Interviewer: The target is a putative auto-transporter adhesin head GIN domain-containing protein from Sphingomonas.

Target sequence: MRYLLAPLLLLLSSPAFAQPSTASRTESVGSFDRVRVEGPFEVRVTIGSPRATITGDPRATQAVAVRVDGTTLSVRKGAGGWGEQPRGEQGRGAGPIVVTLSTPGLTSASVAAGGRLTIAKMRGMRVDVTVSGNGSLSVAAADTDQLNATLIGTGKMTLAGRAARARLVTSGPGAIDASGLAVNDLTVHLDGVGETKAAARYTAQVTNSGLGTVTVTGAAKCRVDAAAGGPVVCGKDGAPS

Starting minibinder: SIDDLSPAGREAMRELIRAWRAGAGLEEIVELIEQFARDHGLEDDADFIMDVFNDFMYLMFDDEALDDFLRQ

Here is the predicted structure of the unmutated complex.
């Protein structure tokens, strides 16, 4: 009889611990081709029929408002405000909220007040993306004639895919990483101490008004204005100017 | 697009162009759009806010589009 091994194995076999409670609501929404995130929410956008899914702690998910106004879907604080004070469960009840959106096409996206926006695909003749403040925005696959990216403040933007023309504008210490974006004709404006990484095939125009860093890879013919002395690397050999 | 701006959107755009030419930074431009929206009861109109900002950025970096806008 080997009963001494059975009690030890039972003590080592952990029963399923109580999992944190999560809820998921899926709703059809009106058609939208623009997304605006205002507040510290995680939002993910994929291709599909117009739909919104809010996942997280049931109490916290009620503090998030998702609305379509015109052709813009907005994600922001609900009527009860963000950070409803749970009684005695502050750390557990404040688990992350994720808003998952789908749309057939997205041409504009903006993030303000600390949001995190992840977009699988953006497509159209003109694509506009903006981060204002300390949030982040990423686009995994852009496909457009003209991409306009604006970063104001301390946040981060990551862009990949292709654009015939791209304009990247940064004001402040934030960073745009567009090294995965295949661009024919690139324009960069950097004002502040931030960083811009990009690639260009045919032409690149770079204006660096501060002490930040601009790096443009690829074979493009470069024109550089860096009057304040901020470093610019542009051209096939990676040599300045 | 710029051609699709409402009359309020066009009025906002002219104020933004004046402020930019007077040396306003982009953070100030964002604040001006928000204030214009509040003053005109448009603070909850996400299309207005996005259209005006996106078209402003397009105008400031496209000399032909800017010239066309100013001729109207």
């Amino acid at each position: 009889m080997r009963y001494l091994l059975a009690p030890l194995l039972l003590l080592l076999s952990s029963p399923a611990f109580a999992q944190p409670s999560t809820a998921s609501r899926t709703e059809s929404v009106g058609s939208f081709d623009r997304v605006r995130v205002e507040g510290p929410f995680e939002v993910r956008v994929t291709i599909g029929s117009p739909r919104a899914t809010i996942t997280g702690d049931p109490r916290a998910t009620q503090a998030v408002a998702v609305r379509v106004d015109g052709t813009t879907l907005s994600v922001r604080k609900g009527a009860g405000g963000w950070g409803e004070q749970p009684r005695g469960e502050q750390g557990r009840g404040a688990g992350p909220i994720v808003v998952t959106l789908s749309t057939p096409g997205l041409t504009s996206a903006s993030v303000a007040a600390g949001g995190r926006l992840t977009i699988a695909k953006m497509r159209g003749m003109r694509v506009d993306v903006t981060v204002s403040g300390n949030g982040s925005l990423s686009v995994a696959a852009a496909d457009t004639d003209q991409l306009n990216a604006t970063l104001i403040g301390t946040g981060k933007m990551t862009l990949a895919g292709r654009a015939a023309r791209a304009r990247l504008v940064t004001s402040g210490p934030g960073a745009i990483d567009a090294s995965g974006l295949a661009v024919n004709d690139l324009t960069v404006h950097l004002d502040g101490v931030g960083e811009t990484k990009a690639a260009a095939r045919y032409t690149a125009q770079v204006t660096n008004s501060g002490l930040g860093t601009v790096t443009v890879t690829g074979a493009a013919k470069c024109r550089v204005d860096a009057a304040a002395g901020g470093p610019v690397v542009c051209g096939k050999d990676g040599a300045p100017s | 697009s710029i051609d699709d701006l409402s009359p309020a959107g066009r009025e906002a755009m002219r104020e933004l162009i004046r402020a930019w030419r007077a040396g306003a930074g982009l953070e100030e431009i964002v604040e001006l759009i928000e204030q214009f929206a509040r003053d005109h009861g448009l603070e909850d109109d996400a299309d207005f806010i996005m259209d005006v900002f996106n078209d402003f950025m397009y105008l400031m970096f496209d000399d032909e589009a800017l010239d066309d806008f100013l001729r109207q």

Designer: Every structure and outcome here comes from computational prediction, with nothing measured.

Interviewer: The first step changes binder Met57 to Tyr, Tyr58 to Gln and Phe61 to Asn. The methionine rests on target Thr150 and Val169, the tyrosine on target Arg126, and the phenylalanine on target Arg167, Val169 and His189. Does this leave predicted binding intact?

Designer: No, it is predicted to impair binding severely, and the binder has no reliable placement. Losing nonpolar cover around target Val169 may contribute, but the three effects cannot be separated.

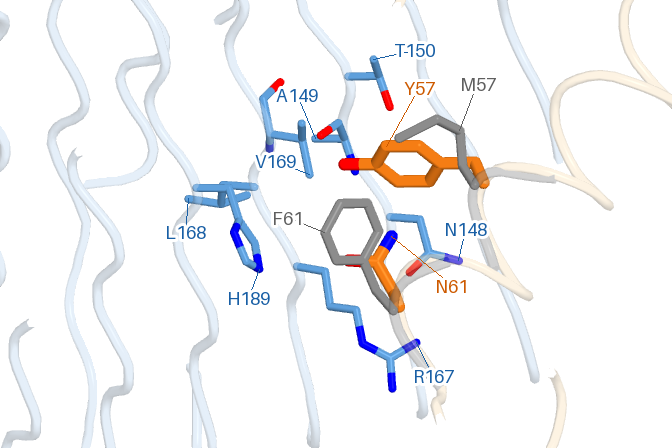
Binder Met57 to Tyr and Phe61 to Asn are overlaid on the earlier pose near target Thr150, Val169 and His189, with old side chains gray, new ones orange and target residues blue. Here and below, any dashes link polar atoms that lie close in one sampled model; the text goes by what most predictions agree on, which may be fewer bonds.

Interviewer: Binder Met50, on the third helix, lies against target Arg34, Val35, Arg36, Thr72, Ser108 and Ala109. Would Met50 to Trp be expected to raise or lower binding?

Designer: Lower it, most likely, and by a lot. No convincing complex emerges. A flexible methionine probably fits among these residues in a way that a bulky, rigid indole cannot.

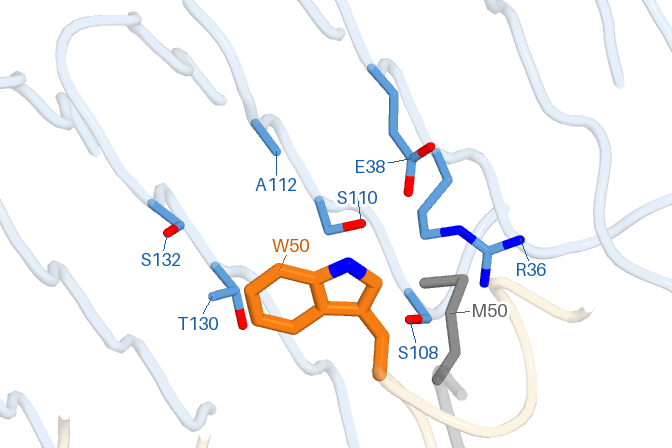
Binder Met50 to Trp is shown with target Arg36, Ser108 and Ser110.

Interviewer: Next come binder Ala46 to Asp, Tyr58 to Trp and Phe61 to Tyr. The alanine touches target Thr72, while the two rings cover target Arg126 and the Val169 patch. Is this likely to be harmful?

Designer: Yes, likely very harmful, with the binding geometry left uncertain. Keeping both positions aromatic is not enough here, though the new charge could be as responsible as the larger rings.

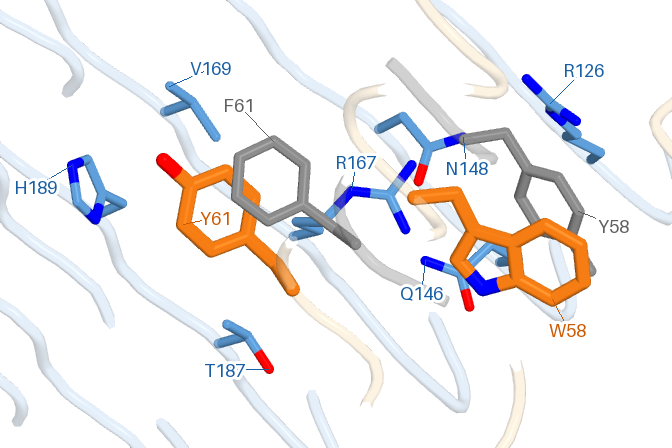
Binder Phe61 to Tyr and Tyr58 to Trp appear with target Arg126, Val169 and His189.

Interviewer: Now take binder Asp47 to Tyr, Asn54 to Asp and Phe61 to Leu. The aspartate forms a salt bridge with target Arg34 and hydrogen bonds with the target's Thr71 and Thr72 loop. The asparagine hydrogen-bonds to target Ser108 and lies against target Asp128, and the phenylalanine covers target Val169. Is binding expected to stay intact?

Designer: No, predicted binding falls sharply, and the new contacts cannot be trusted. Tyrosine removes a charge suited to the arginine and loop backbone, and the new aspartate could repel target Asp128. Neither explanation is isolated.

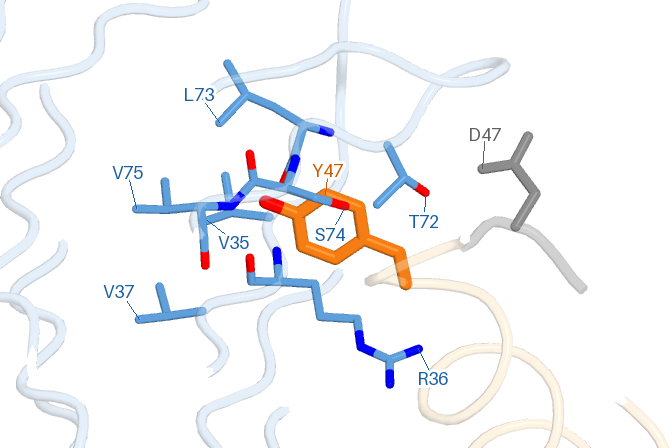
Binder Asp47 to Tyr is overlaid on the earlier pose beside target Arg36, Thr72 and Ser74.

Interviewer: What about binder Leu26 to Ser, Ile49 to Glu and Met50 to Gln? The leucine meets target Ile152 and Ser171, the isoleucine target Arg36, and the methionine the target strands around Val35 and Ala109. Would predicted binding rise or fall?

Designer: Most likely it would fall steeply, and no clear docking arrangement appears. All three trade nonpolar side chains for polar ones, which suggests that their packing matters collectively.

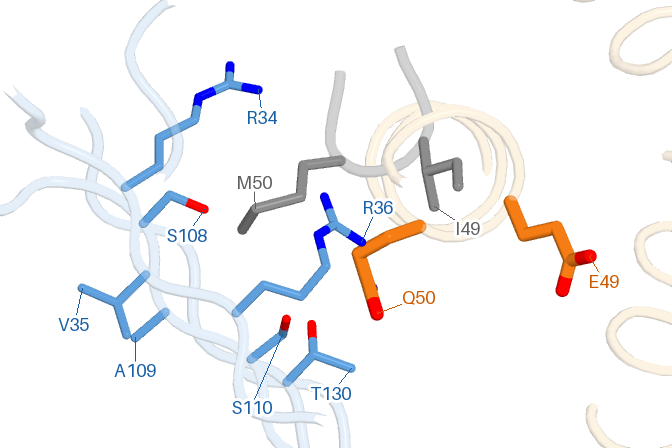
Binder Met50 to Gln and Ile49 to Glu are shown near target Arg34, Arg36 and Ser108.

Interviewer: Still on the starting design, binder Ala46 touches only target Thr72. Is Ala46 to Ile likely to be harmful?

Designer: No, likely beneficial, and this becomes the working design. Isoleucine keeps target Thr72 and reaches target Arg36, although binder Ile49 loses its contact with that arginine. The larger side chain may fill this space better.

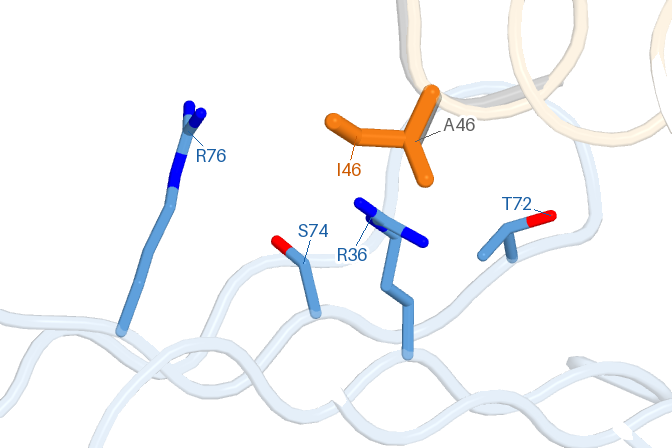
Binder Ala46 to Ile appears with target Arg36 and Thr72.

Interviewer: Binder Phe53 sits against target Thr130, Thr150 and Ile152. Does Phe53 to Arg leave modelled binding intact?

Designer: Yes, and it is predicted to improve it, so the substitution is kept. Arginine retains only target Thr130 from that group and comes near the like charge of target Arg36. Binder Met50 and Met57 also lose some packing. However, binder Glu34 gains a salt bridge to target Arg36, which may compensate. The new arginine's own contacts do not explain the gain.

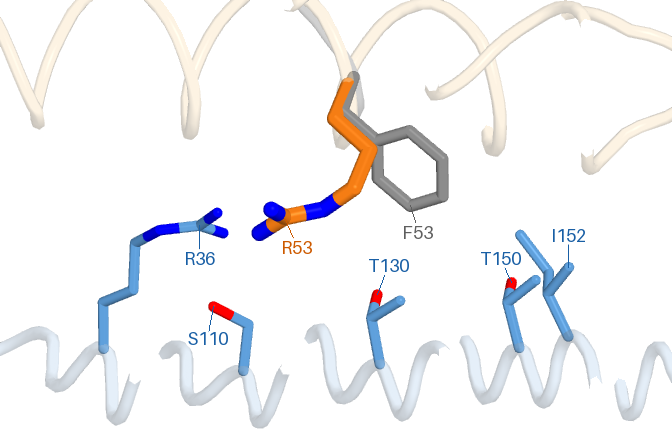
Binder Phe53 to Arg is shown among target Arg36, Thr130, Thr150 and Ile152.

Interviewer: Binder Phe61, in a loop, now rests on target Val169 and His189. Relative to the working design, would Phe61 to Lys be expected to raise or lower binding?

Designer: Lower it greatly, most likely, with no dependable placement remaining. This substitution stands alone, so it points to the position itself. A charged, flexible chain probably cannot replace a ring against valine and histidine.

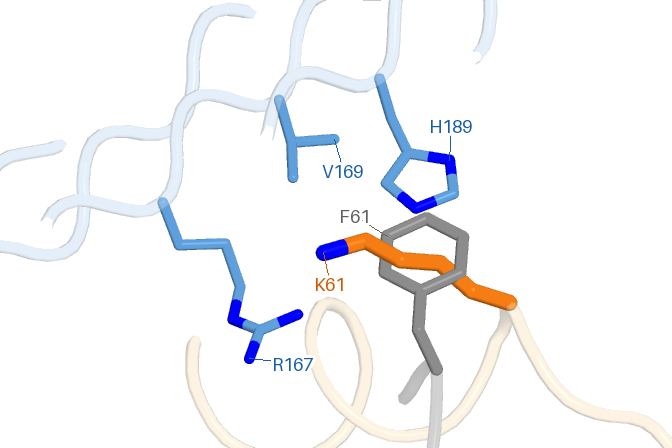
Binder Phe61 to Lys appears beside target Arg167, Val169 and His189.

Interviewer: Binder Glu27, on the second helix, contacts target Ile152 and hydrogen-bonds to target Ser171. Is Glu27 to Ala likely to be harmful?

Designer: No, likely neutral. Alanine loses the hydrogen bond and only grazes target Ile152, suggesting that these contacts add little. The working design keeps glutamate.

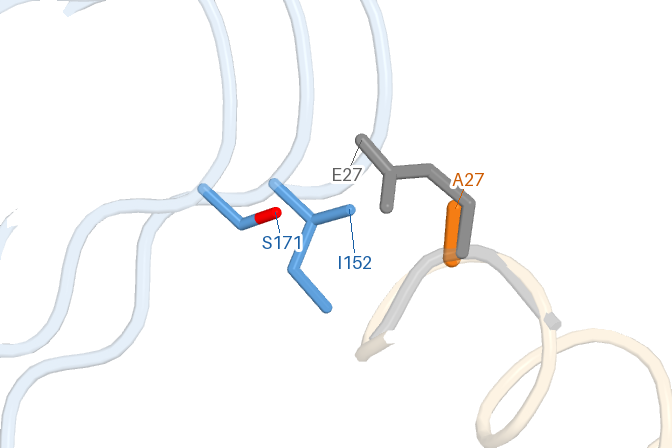
Binder Glu27 to Ala is shown with target Ile152 and Ser171.

Interviewer: Starting from those same contacts, is binder Glu27 to Ser expected to leave binding intact?

Designer: Yes, essentially untouched in the prediction. Serine also makes only marginal contact with target Ile152, so this position seems to need neither length nor charge. The working design is unchanged.

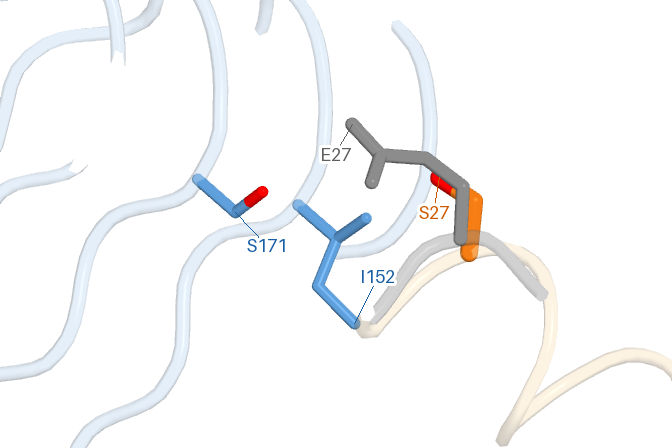
Binder Glu27 to Ser is shown with target Ile152 and Ser171.

Interviewer: The next step combines binder Glu34 to Lys, Asp44 to Gln and Leu59 to Phe. The glutamate pairs with target Arg36 while lying near target Glu38, the aspartate pairs with target Arg76, and the leucine just brushes target Arg167. Would this be predicted to raise or lower binding?

Designer: Lower it, most likely. Lysine finds no steady partner, glutamine hydrogen-bonds to target Arg76, and phenylalanine still hardly reaches target Arg167. Binder Phe61 also slips off target Val169. Giving up the salt bridges plausibly contributes, but no single substitution can be blamed.

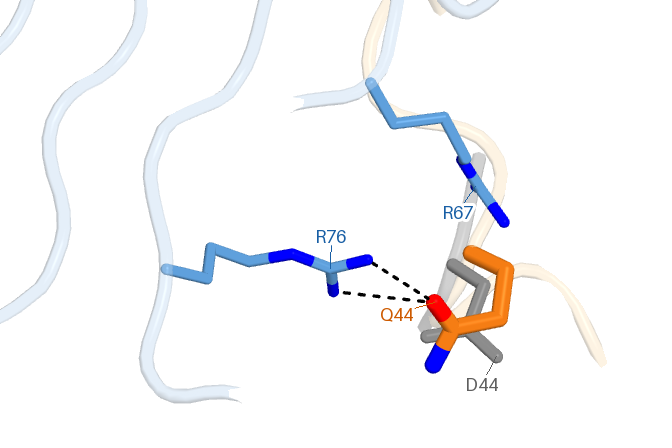
Binder Asp44 to Gln appears near target Arg67 and Arg76.

Interviewer: Binder Met57 lies against target Thr150, and its backbone hydrogen-bonds to target Arg167. Is Met57 to Gln likely to be harmful?

Designer: No, likely neutral. Glutamine stays against target Thr150 and hydrogen-bonds to it and to target Thr130, perhaps offsetting what is lost. Threonine offers both a methyl and a hydroxyl, so either partner may suit. Methionine stays.

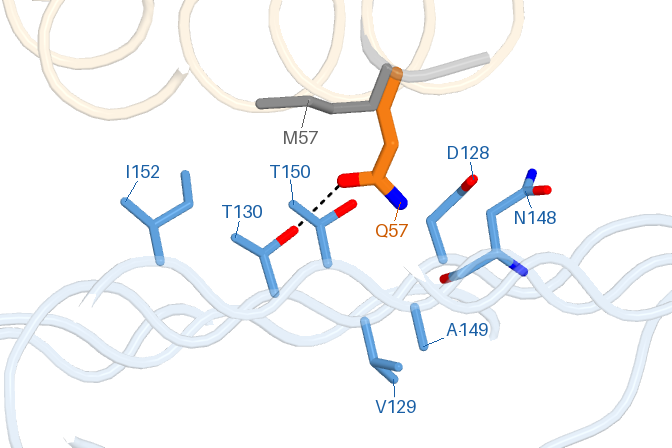
Binder Met57 to Gln is shown with target Thr130, Asn148 and Thr150.

Interviewer: Now consider binder Val30 to Ile, Ile46 to Ala and Asp55 to Glu. The valine skims target Ser132 and Ile152, the isoleucine contacts target Arg36 and Thr72, and the aspartate pairs with target Arg126. Are these expected to leave binding intact?

Designer: Yes, and predicted binding improves, so all three enter the working design. Binder Ile30 settles against target Ile152, and binder Glu55 keeps the salt bridge. The restored alanine touches only target Thr72, while binder Ile49 regains target Arg36. Binder Met50 and Tyr58 pick up target Ala109 and Asn148, respectively. Better packing overall may explain the gain, but it does not show that alanine alone beats isoleucine.

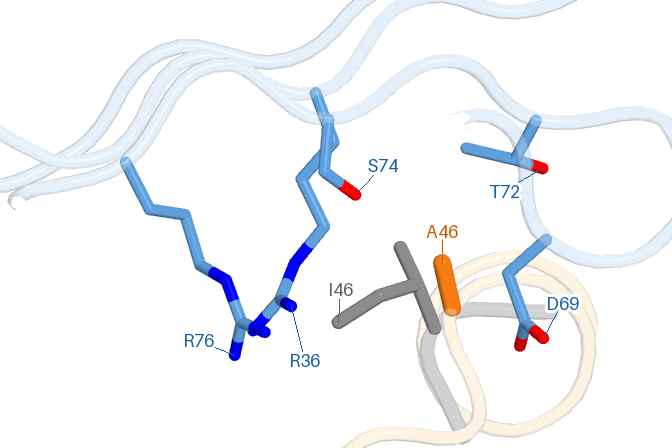
Binder Ile46 to Ala appears with target Arg36, Thr72 and Ser74.

Interviewer: Binder Asp44 still forms its salt bridge with target Arg76. Would Asp44 to Asn be expected to raise or lower binding?

Designer: Neither; it would likely leave predicted binding unchanged. Asparagine hydrogen-bonds to the same arginine, so a neutral polar partner seems sufficient. The working design retains aspartate.

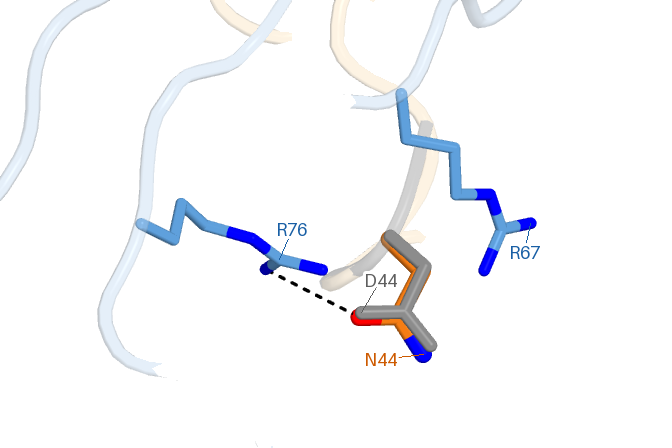
Binder Asp44 to Asn is shown near target Arg67 and Arg76.

Interviewer: Binder Met50 now nestles among target Arg34, Arg36, Ser108 and Ala109. Is Met50 to Trp likely to be harmful in this setting?

Designer: Yes, likely very harmful again. Tryptophan contacts target Arg36, Ser108, Ala109 and Ser110, but no longer Arg34. Elsewhere, binder Glu34 loses its salt bridge, and binder Arg53 and Tyr58 lose target Thr130 and Asn148, respectively. The ring seems to fit only by disturbing the wider interface.

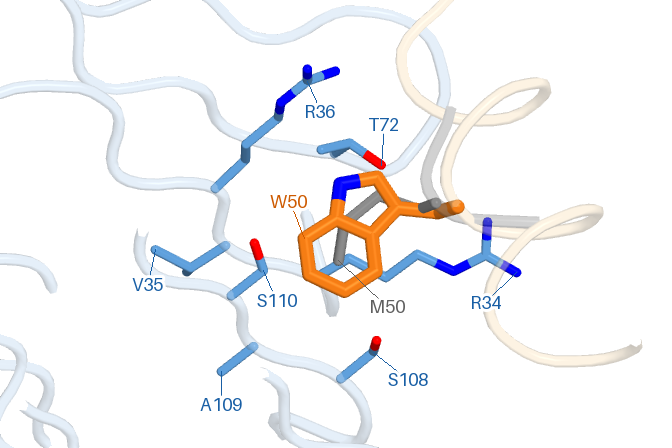
Binder Met50 to Trp appears among target Arg34, Arg36, Ser108 and Ser110.

Interviewer: Take binder Ala46 to Trp, Asp47 to Leu and Arg53 to Phe. The alanine touches target Thr72, the aspartate engages target Arg34 and the Thr71 and Thr72 loop, and the arginine contacts target Thr130 and now hydrogen-bonds to target Ser110. Does modelled binding stay intact?

Designer: No, it is predicted to suffer badly, with no credible bound arrangement. Leucine cannot reproduce the aspartate's polar bonds, and tryptophan may crowd the loop, though their separate effects are unknown.

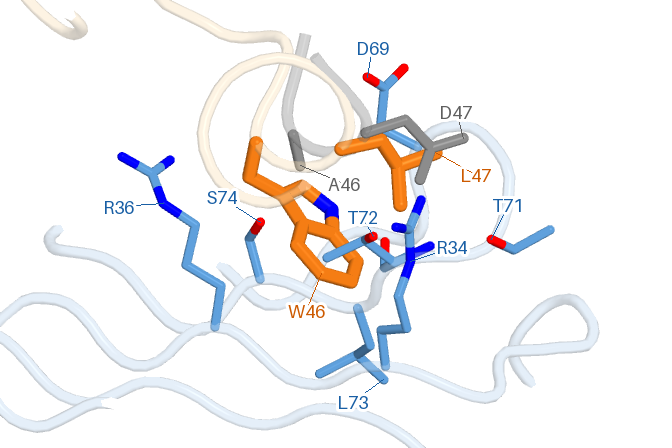
Binder Ala46 to Trp and Asp47 to Leu are overlaid on the earlier pose near target Arg34, Thr71 and Thr72.

Interviewer: Which design comes out best overall?

Designer: The one carrying binder Val30 to Ile, Phe53 to Arg and Asp55 to Glu, with position 46 back at alanine. It is predicted to bind far better than the start, with a confidently modelled interface.

Final sequence: SIDDLSPAGREAMRELIRAWRAGAGLEEIIELIEQFARDHGLEDDADFIMDVRNEFMYLMFDDEALDDFLRQ

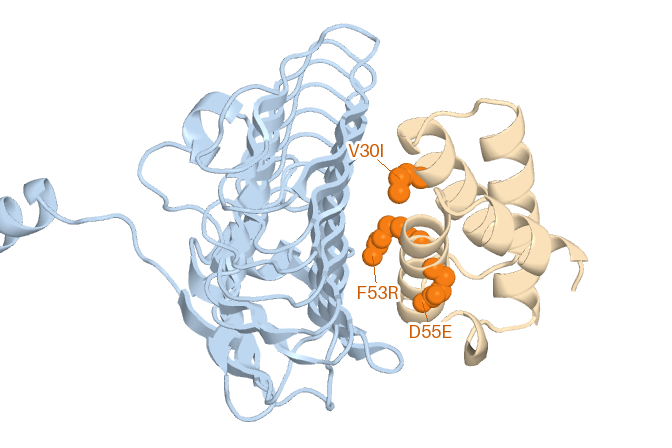
The final complex shows the target in pale blue and the binder in pale orange, with side chains that differ from the start as orange spheres.

Interviewer: So what does this target want from a binder?

Designer: The predictions favor nonpolar packing on its strands, with acidic partners for several of its arginines. The clearest preferences are flexible methionine at binder position 50 and phenylalanine at 61, against target Val169 and His189. Binder Asp47 looks important for target Arg34 and the neighboring loop, as do binder Leu26 and Ile30 for target Ile152, though that evidence comes from combined substitutions. Binder Glu34, Asp51 and Glu55 pair with target Arg36, Arg34 and Arg126, respectively. Even so, arginine is favored over phenylalanine at binder position 53, so charge alone is an incomplete guide.

The binder has more freedom elsewhere: position 27 accepts small residues, 44 asparagine, 46 alanine or isoleucine, and 57 glutamine. The predictions argue against tryptophan at 50, lysine at 61, and combinations that remove binder Asp47 or turn several packing residues polar at once.